User: The target is a Rikenellaceae protein annotated as "acetyltransferases, including N-acetylases of ribosomal proteins".

Target sequence: METIPLFGPYALRRLRTEDAPDIFASIDTQRRYLGRWLPFVADTHRIEQTRQVVAGMLADTANPVFTLRSGNAFAGLIGFKSADAARRSVEIGYWLREEQQGKGIMAAAVRTLCDLAFGEMGMRRVEIRCGTGNLPSNRIPQRLGFLRSHVELQGEQLSDGEWIDLNVYVLER

Starting minibinder: MKPKDMKEAFRIVRRLHREYFRERGKRSSPNSKLVLEEFGKYVREEYGEELYQYFLFYFHVKFWLR

Every structure and binding effect discussed here is computed, not measured. What happens in the first trial, with Arg18Asn and Asn31Thr in the binder?

Advisor: Predicted affinity increases greatly, and this design becomes the reference, the running best that later trials build on and are compared with. In helix 1, Arg18 forms a salt bridge with target Asp84; the shorter Asn18 still touches Asp84 and hydrogen-bonds to the backbone of Ala83. In the binder's loop, Asn31 only grazes the target, whereas Thr31 rests against target Glu152. Because the mutations come together, neither can take the credit alone.

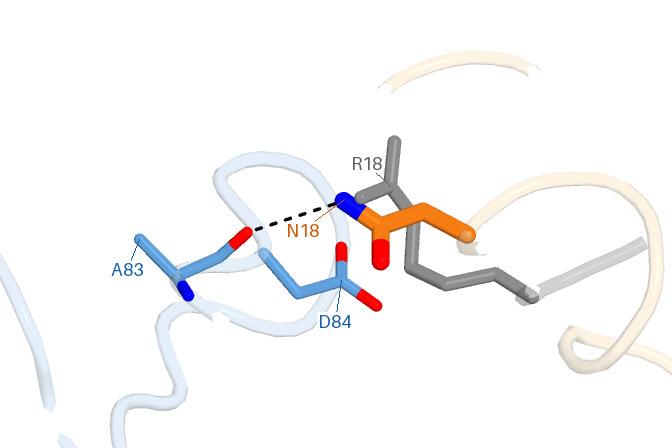
Arg18Asn beside target Ala83 and Asp84, with the old side chain gray, the new one orange and target residues blue. Here and below, any dashes link polar atoms that lie close in one sampled model; only those that persist from model to model count as bonds in the text.

User: What does Arg66Met do?

Advisor: Predicted affinity holds about steady, so the reference keeps Arg66. At the binder's C-terminus, arginine makes a salt bridge with target Glu156 and a backbone hydrogen bond with Tyr94, but lies near the positive Lys81. Methionine touches Glu156 and makes neither bond. Relief from charge repulsion may offset those losses.

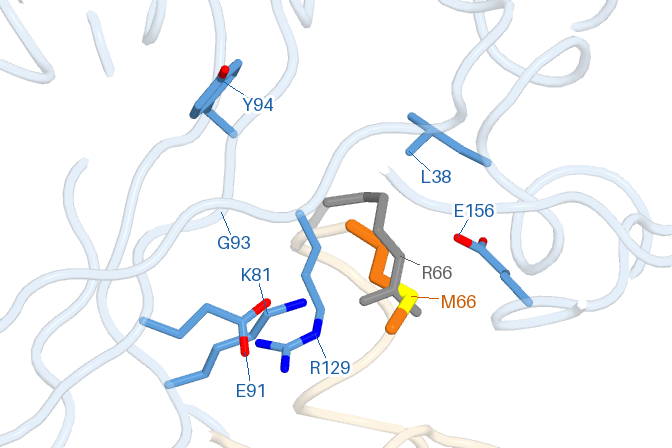
Arg66Met among target residues including Lys81, Tyr94 and Glu156.

User: And Arg24Asp?

Advisor: It is computed to be roughly neutral and is not kept. Neither side chain at this helix 1 position contacts the target consistently, which probably explains why reversing the charge matters little, although some contacts shift elsewhere.

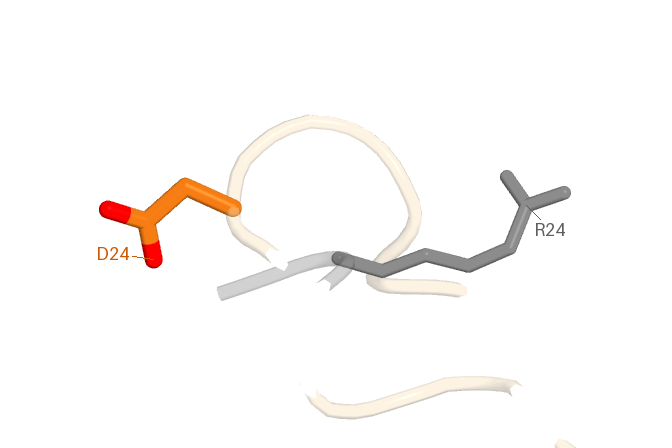
Arg24Asp, with no target residue near enough to draw.

User: How does Lys7Glu fare?

Advisor: Predicted affinity is essentially unchanged, and Lys7 stays. Both residues lean from helix 1 against target Thr61, suggesting that this contact does not depend on their charge.

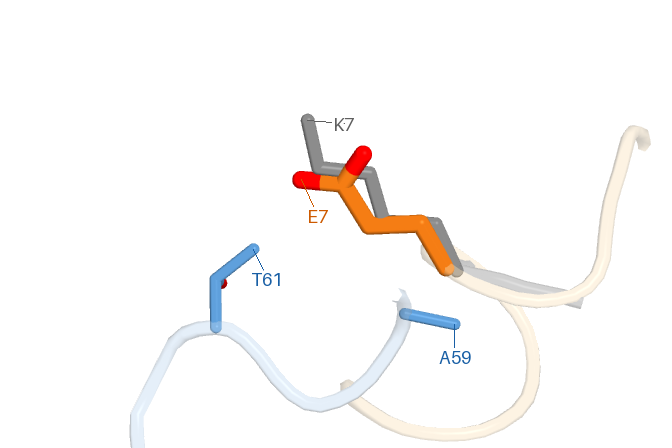
Lys7Glu near target Ala59 and Thr61.

User: What about Arg14Tyr?

Advisor: This variant is expected to be a weaker binder and is set aside. Arg14, in helix 1, forms a salt bridge with target Asp60 and touches Ala62. Tyrosine keeps the Ala62 contact and hydrogen-bonds to the Ala83 backbone, but the salt bridge disappears, as does binder Asn18's own bond to Ala83. The new bond apparently does not repay those losses.

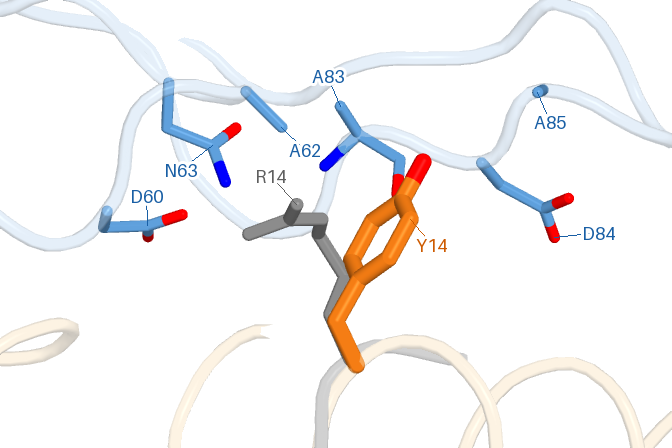
Arg14Tyr with target residues including Asp60, Ala62 and Ala83.

User: What comes of Val61Ile?

Advisor: The mutation is computed to be about neutral, leaving Val61 in place. From helix 3, either side chain sits against target Val53, Gly56 and Met57. This nonpolar patch seems to accommodate the extra carbon without rewarding it.

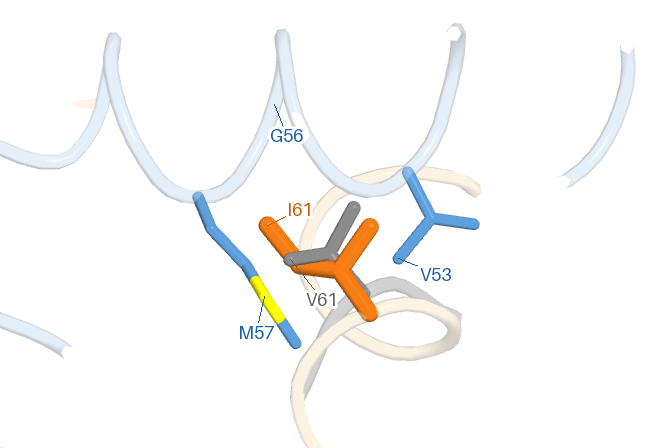
Val61Ile beside target Val53, Gly56 and Met57.

User: The next trial combines Phe10Val and Phe21Tyr. What is the result?

Advisor: Predicted affinity decreases, so both helix 1 phenylalanines remain. Phe10 covers target Gly56, Ala59 and Asp60, while the smaller valine no longer reaches Gly56. Binder residue 21 only brushes target Arg87 either way. Glycine leaves room that a large ring can fill, so shrinking position 10 is a plausible cause, but the trial does not isolate it.

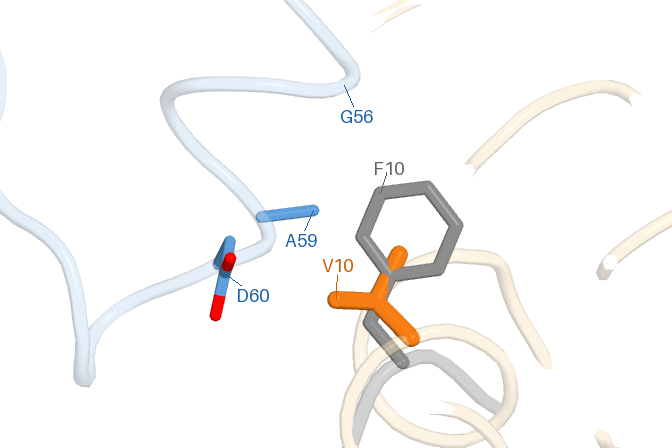
Phe10Val with target Gly56, Ala59 and Asp60.

User: What happens with Trp64Ser?

Advisor: It is computed to be unfavorable, and the reference stands. Trp64, in helix 3, nestles among target Ile27, Phe40, Thr44, Thr50 and Val53, and its backbone hydrogen-bonds to Trp95. Serine makes only glancing contacts, and binder Val61 also loses touch with target Val53. A small polar side chain probably leaves this largely hydrophobic pocket unfilled.

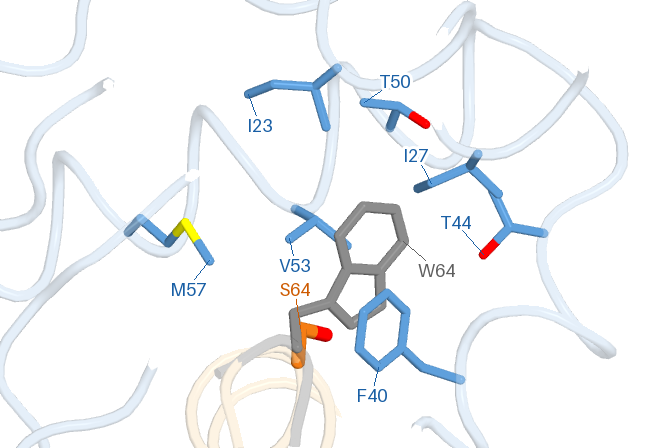
Trp64Ser amid target residues including Ile27, Phe40, Thr44, Thr50 and Val53.

User: How does Arg66Lys compare?

Advisor: It is expected to bind about as well as the reference, which retains Arg66. Lysine preserves the salt bridge with target Glu156 and the backbone bond with Tyr94, and also touches Leu38. Since methionine is tolerated too, the terminus seems to accept several long side chains, charged or not.

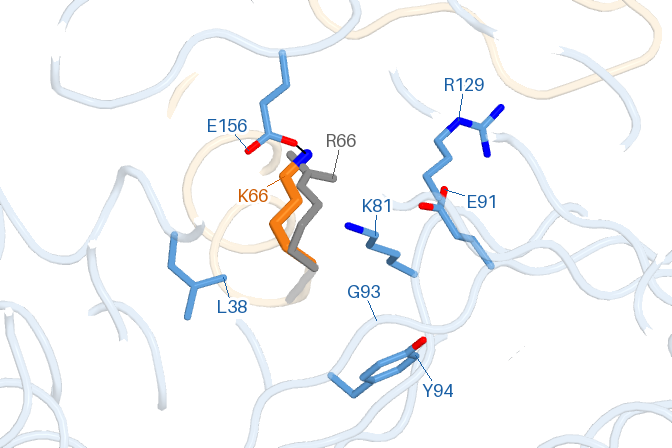
Arg66Lys with target residues including Leu38, Tyr94 and Glu156.

User: And Ser28Val?

Advisor: The variant is expected to be a stronger binder and becomes the reference. Both residues merely skim the target from the binder's loop, valine near target Arg129 and Glu152. Elsewhere, binder Arg22 and Arg27 gain contacts with target Ala86 and Arg87 respectively, while binder Ser29 and Thr31 lose contacts. Branched valine may favor a different loop shape, but its own contacts do not explain the gain.

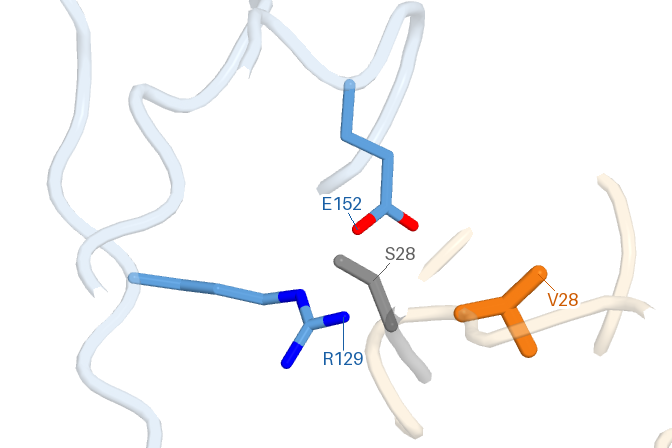
Ser28Val near target Arg129 and Glu152, with the old binder laid onto the new pose.

User: What do Asn18Lys and Lys33His do together?

Advisor: Predicted affinity decreases sharply, and neither is carried forward. Lys18 still touches target Asp84 but lacks asparagine's hydrogen bond to the Ala83 backbone. In helix 2, His33 keeps Lys33's contact with target Trp163 but loses both the packing and the backbone hydrogen bond with Gln154. Loosening separate sites at once may explain the drop, though each mutation's share is unknown.

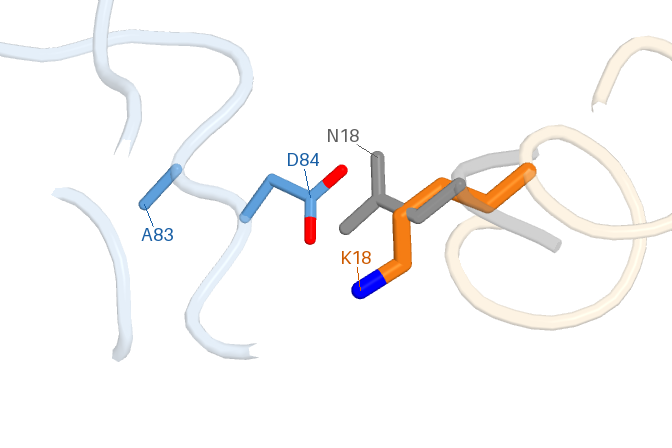
Asn18Lys beside target Ala83 and Asp84.

User: What about Asn18Ser?

Advisor: This mutation is computed to be unfavorable, so Asn18 stays. Serine hydrogen-bonds to target Asp84 instead of the Ala83 backbone, and binder Arg22 loses its salt bridge with Asp84 and its contact with target Ala86. Asparagine seems to have the reach to bond with Ala83 while leaving Asp84 available to Arg22.

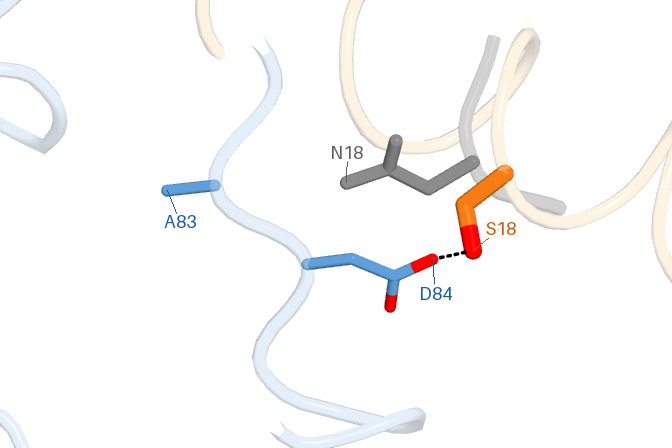
Asn18Ser with target Ala83 and Asp84.

User: How does Trp64Ile turn out?

Advisor: A weaker binder is expected, and Trp64 is retained. Isoleucine keeps the backbone bond to target Trp95 and touches Phe40, Val53 and Met57, but falls short of Ile23, Ile27, Thr44 and Thr50. Taken with the serine trial, this suggests that the pocket needs bulk as well as hydrophobicity.

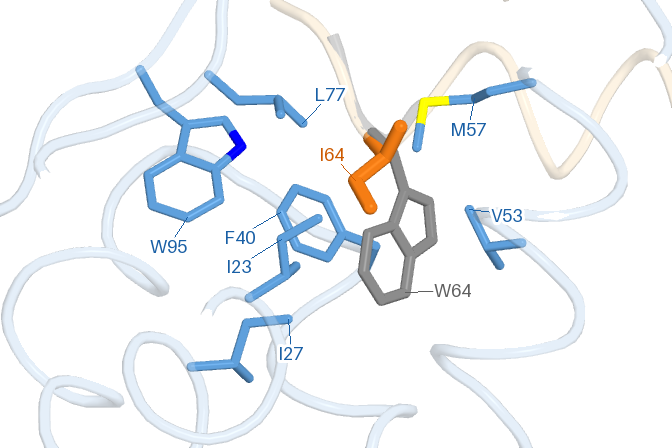
Trp64Ile among target residues including Ile23, Ile27, Phe40, Val53 and Met57.

User: What is the effect of Phe63Arg?

Advisor: Predicted affinity increases, making this the new reference. Phe63, in helix 3, lies against target Pro39 and Glu156. Arginine keeps the Pro39 contact, gives up Glu156 and hydrogen-bonds to the Gln157 backbone. It probably suits this spot because its carbon chain can rest on proline while its tip donates a hydrogen bond, which phenylalanine's ring cannot do.

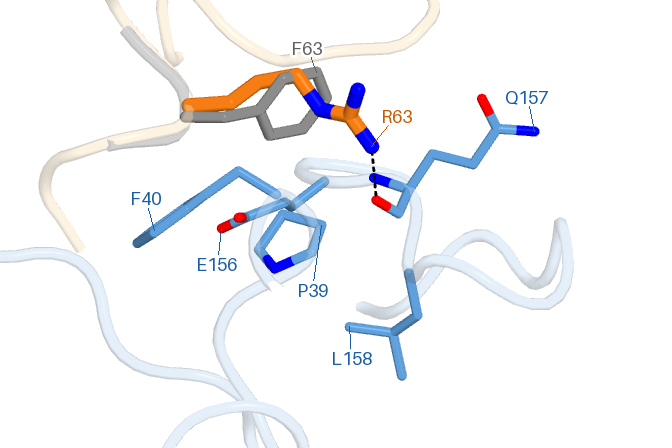
Phe63Arg with target residues including Pro39, Glu156 and Gln157.

User: And Asp5Asn?

Advisor: There is no appreciable change in predicted affinity, so Asp5 remains. Neither residue makes lasting target contact from this loop near the binder's N-terminus, so the charge likely matters little.

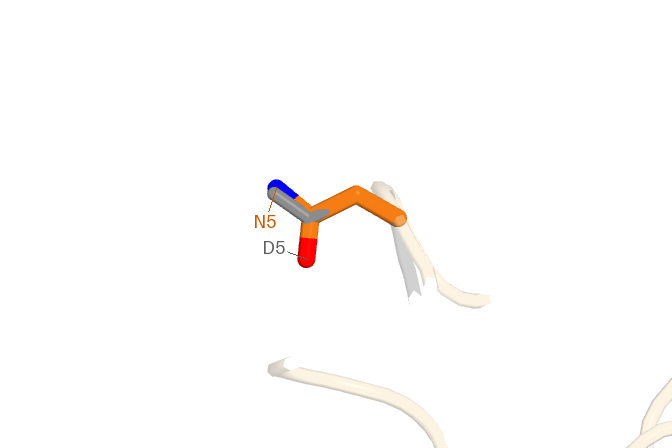
Asp5Asn, with no target residue close enough to show.

User: What does Arg22Ile do?

Advisor: It is computed to be roughly neutral and is not adopted. Arg22, in helix 1, forms a salt bridge with target Asp84 and touches Ala86 and Arg87; isoleucine keeps only the Arg87 contact. That bridge therefore looks dispensable, which makes the lost Ala83 bond the likelier reason for the Asn18Ser result.

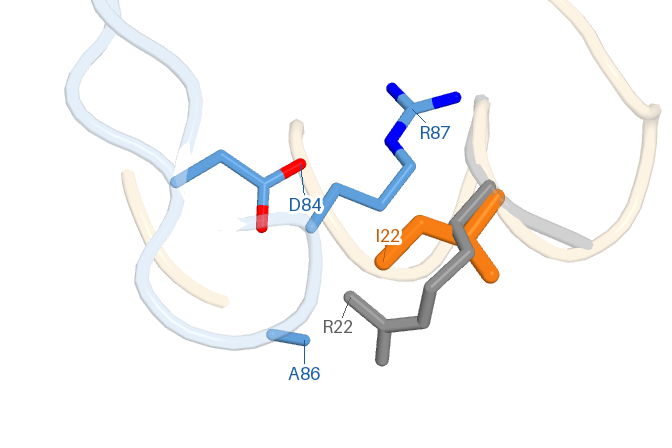
Arg22Ile near target Asp84, Ala86 and Arg87.

User: Which design is best overall?

Advisor: The one carrying Arg18Asn, Ser28Val, Asn31Thr and Phe63Arg. It is expected to be a much stronger binder than the starting design, and its interface is modelled with confidence.

Its sequence: MKPKDMKEAFRIVRRLHNEYFRERGKRVSPTSKLVLEEFGKYVREEYGEELYQYFLFYFHVKRWLR

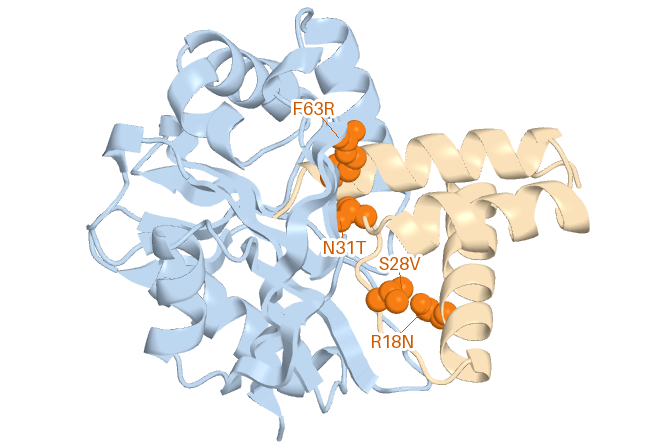
The whole final complex, with the target pale blue, the binder pale orange and side chains that differ from the start as orange spheres.

User: What does this target want from a binder?

Advisor: The predictions favor a large aromatic anchor at binder position 64, where tryptophan fills the pocket around target Ile27, Phe40 and Val53. Beside it, they favor valine or isoleucine at 61 and arginine at 63, reaching the target's Gln157 backbone. Binder Leu65 also lies against the target's strands, though no trial tests it.

Along helix 1, they favor Arg14 opposite target Asp60 and Asn18 bonded to the target's Ala83 backbone. In the binder's loop, valine is preferred to serine at 28, for unclear reasons. Support for binder Phe10, Thr31 and Lys33 comes only from paired mutations, while positions 5, 7, 22, 24 and 66 tolerate the replacements tried.

The changes to avoid, by these predictions, are shrinking Trp64, trading Arg14's salt bridge for a tyrosine, and replacing Asn18 with a side chain that loses its hold on the target backbone.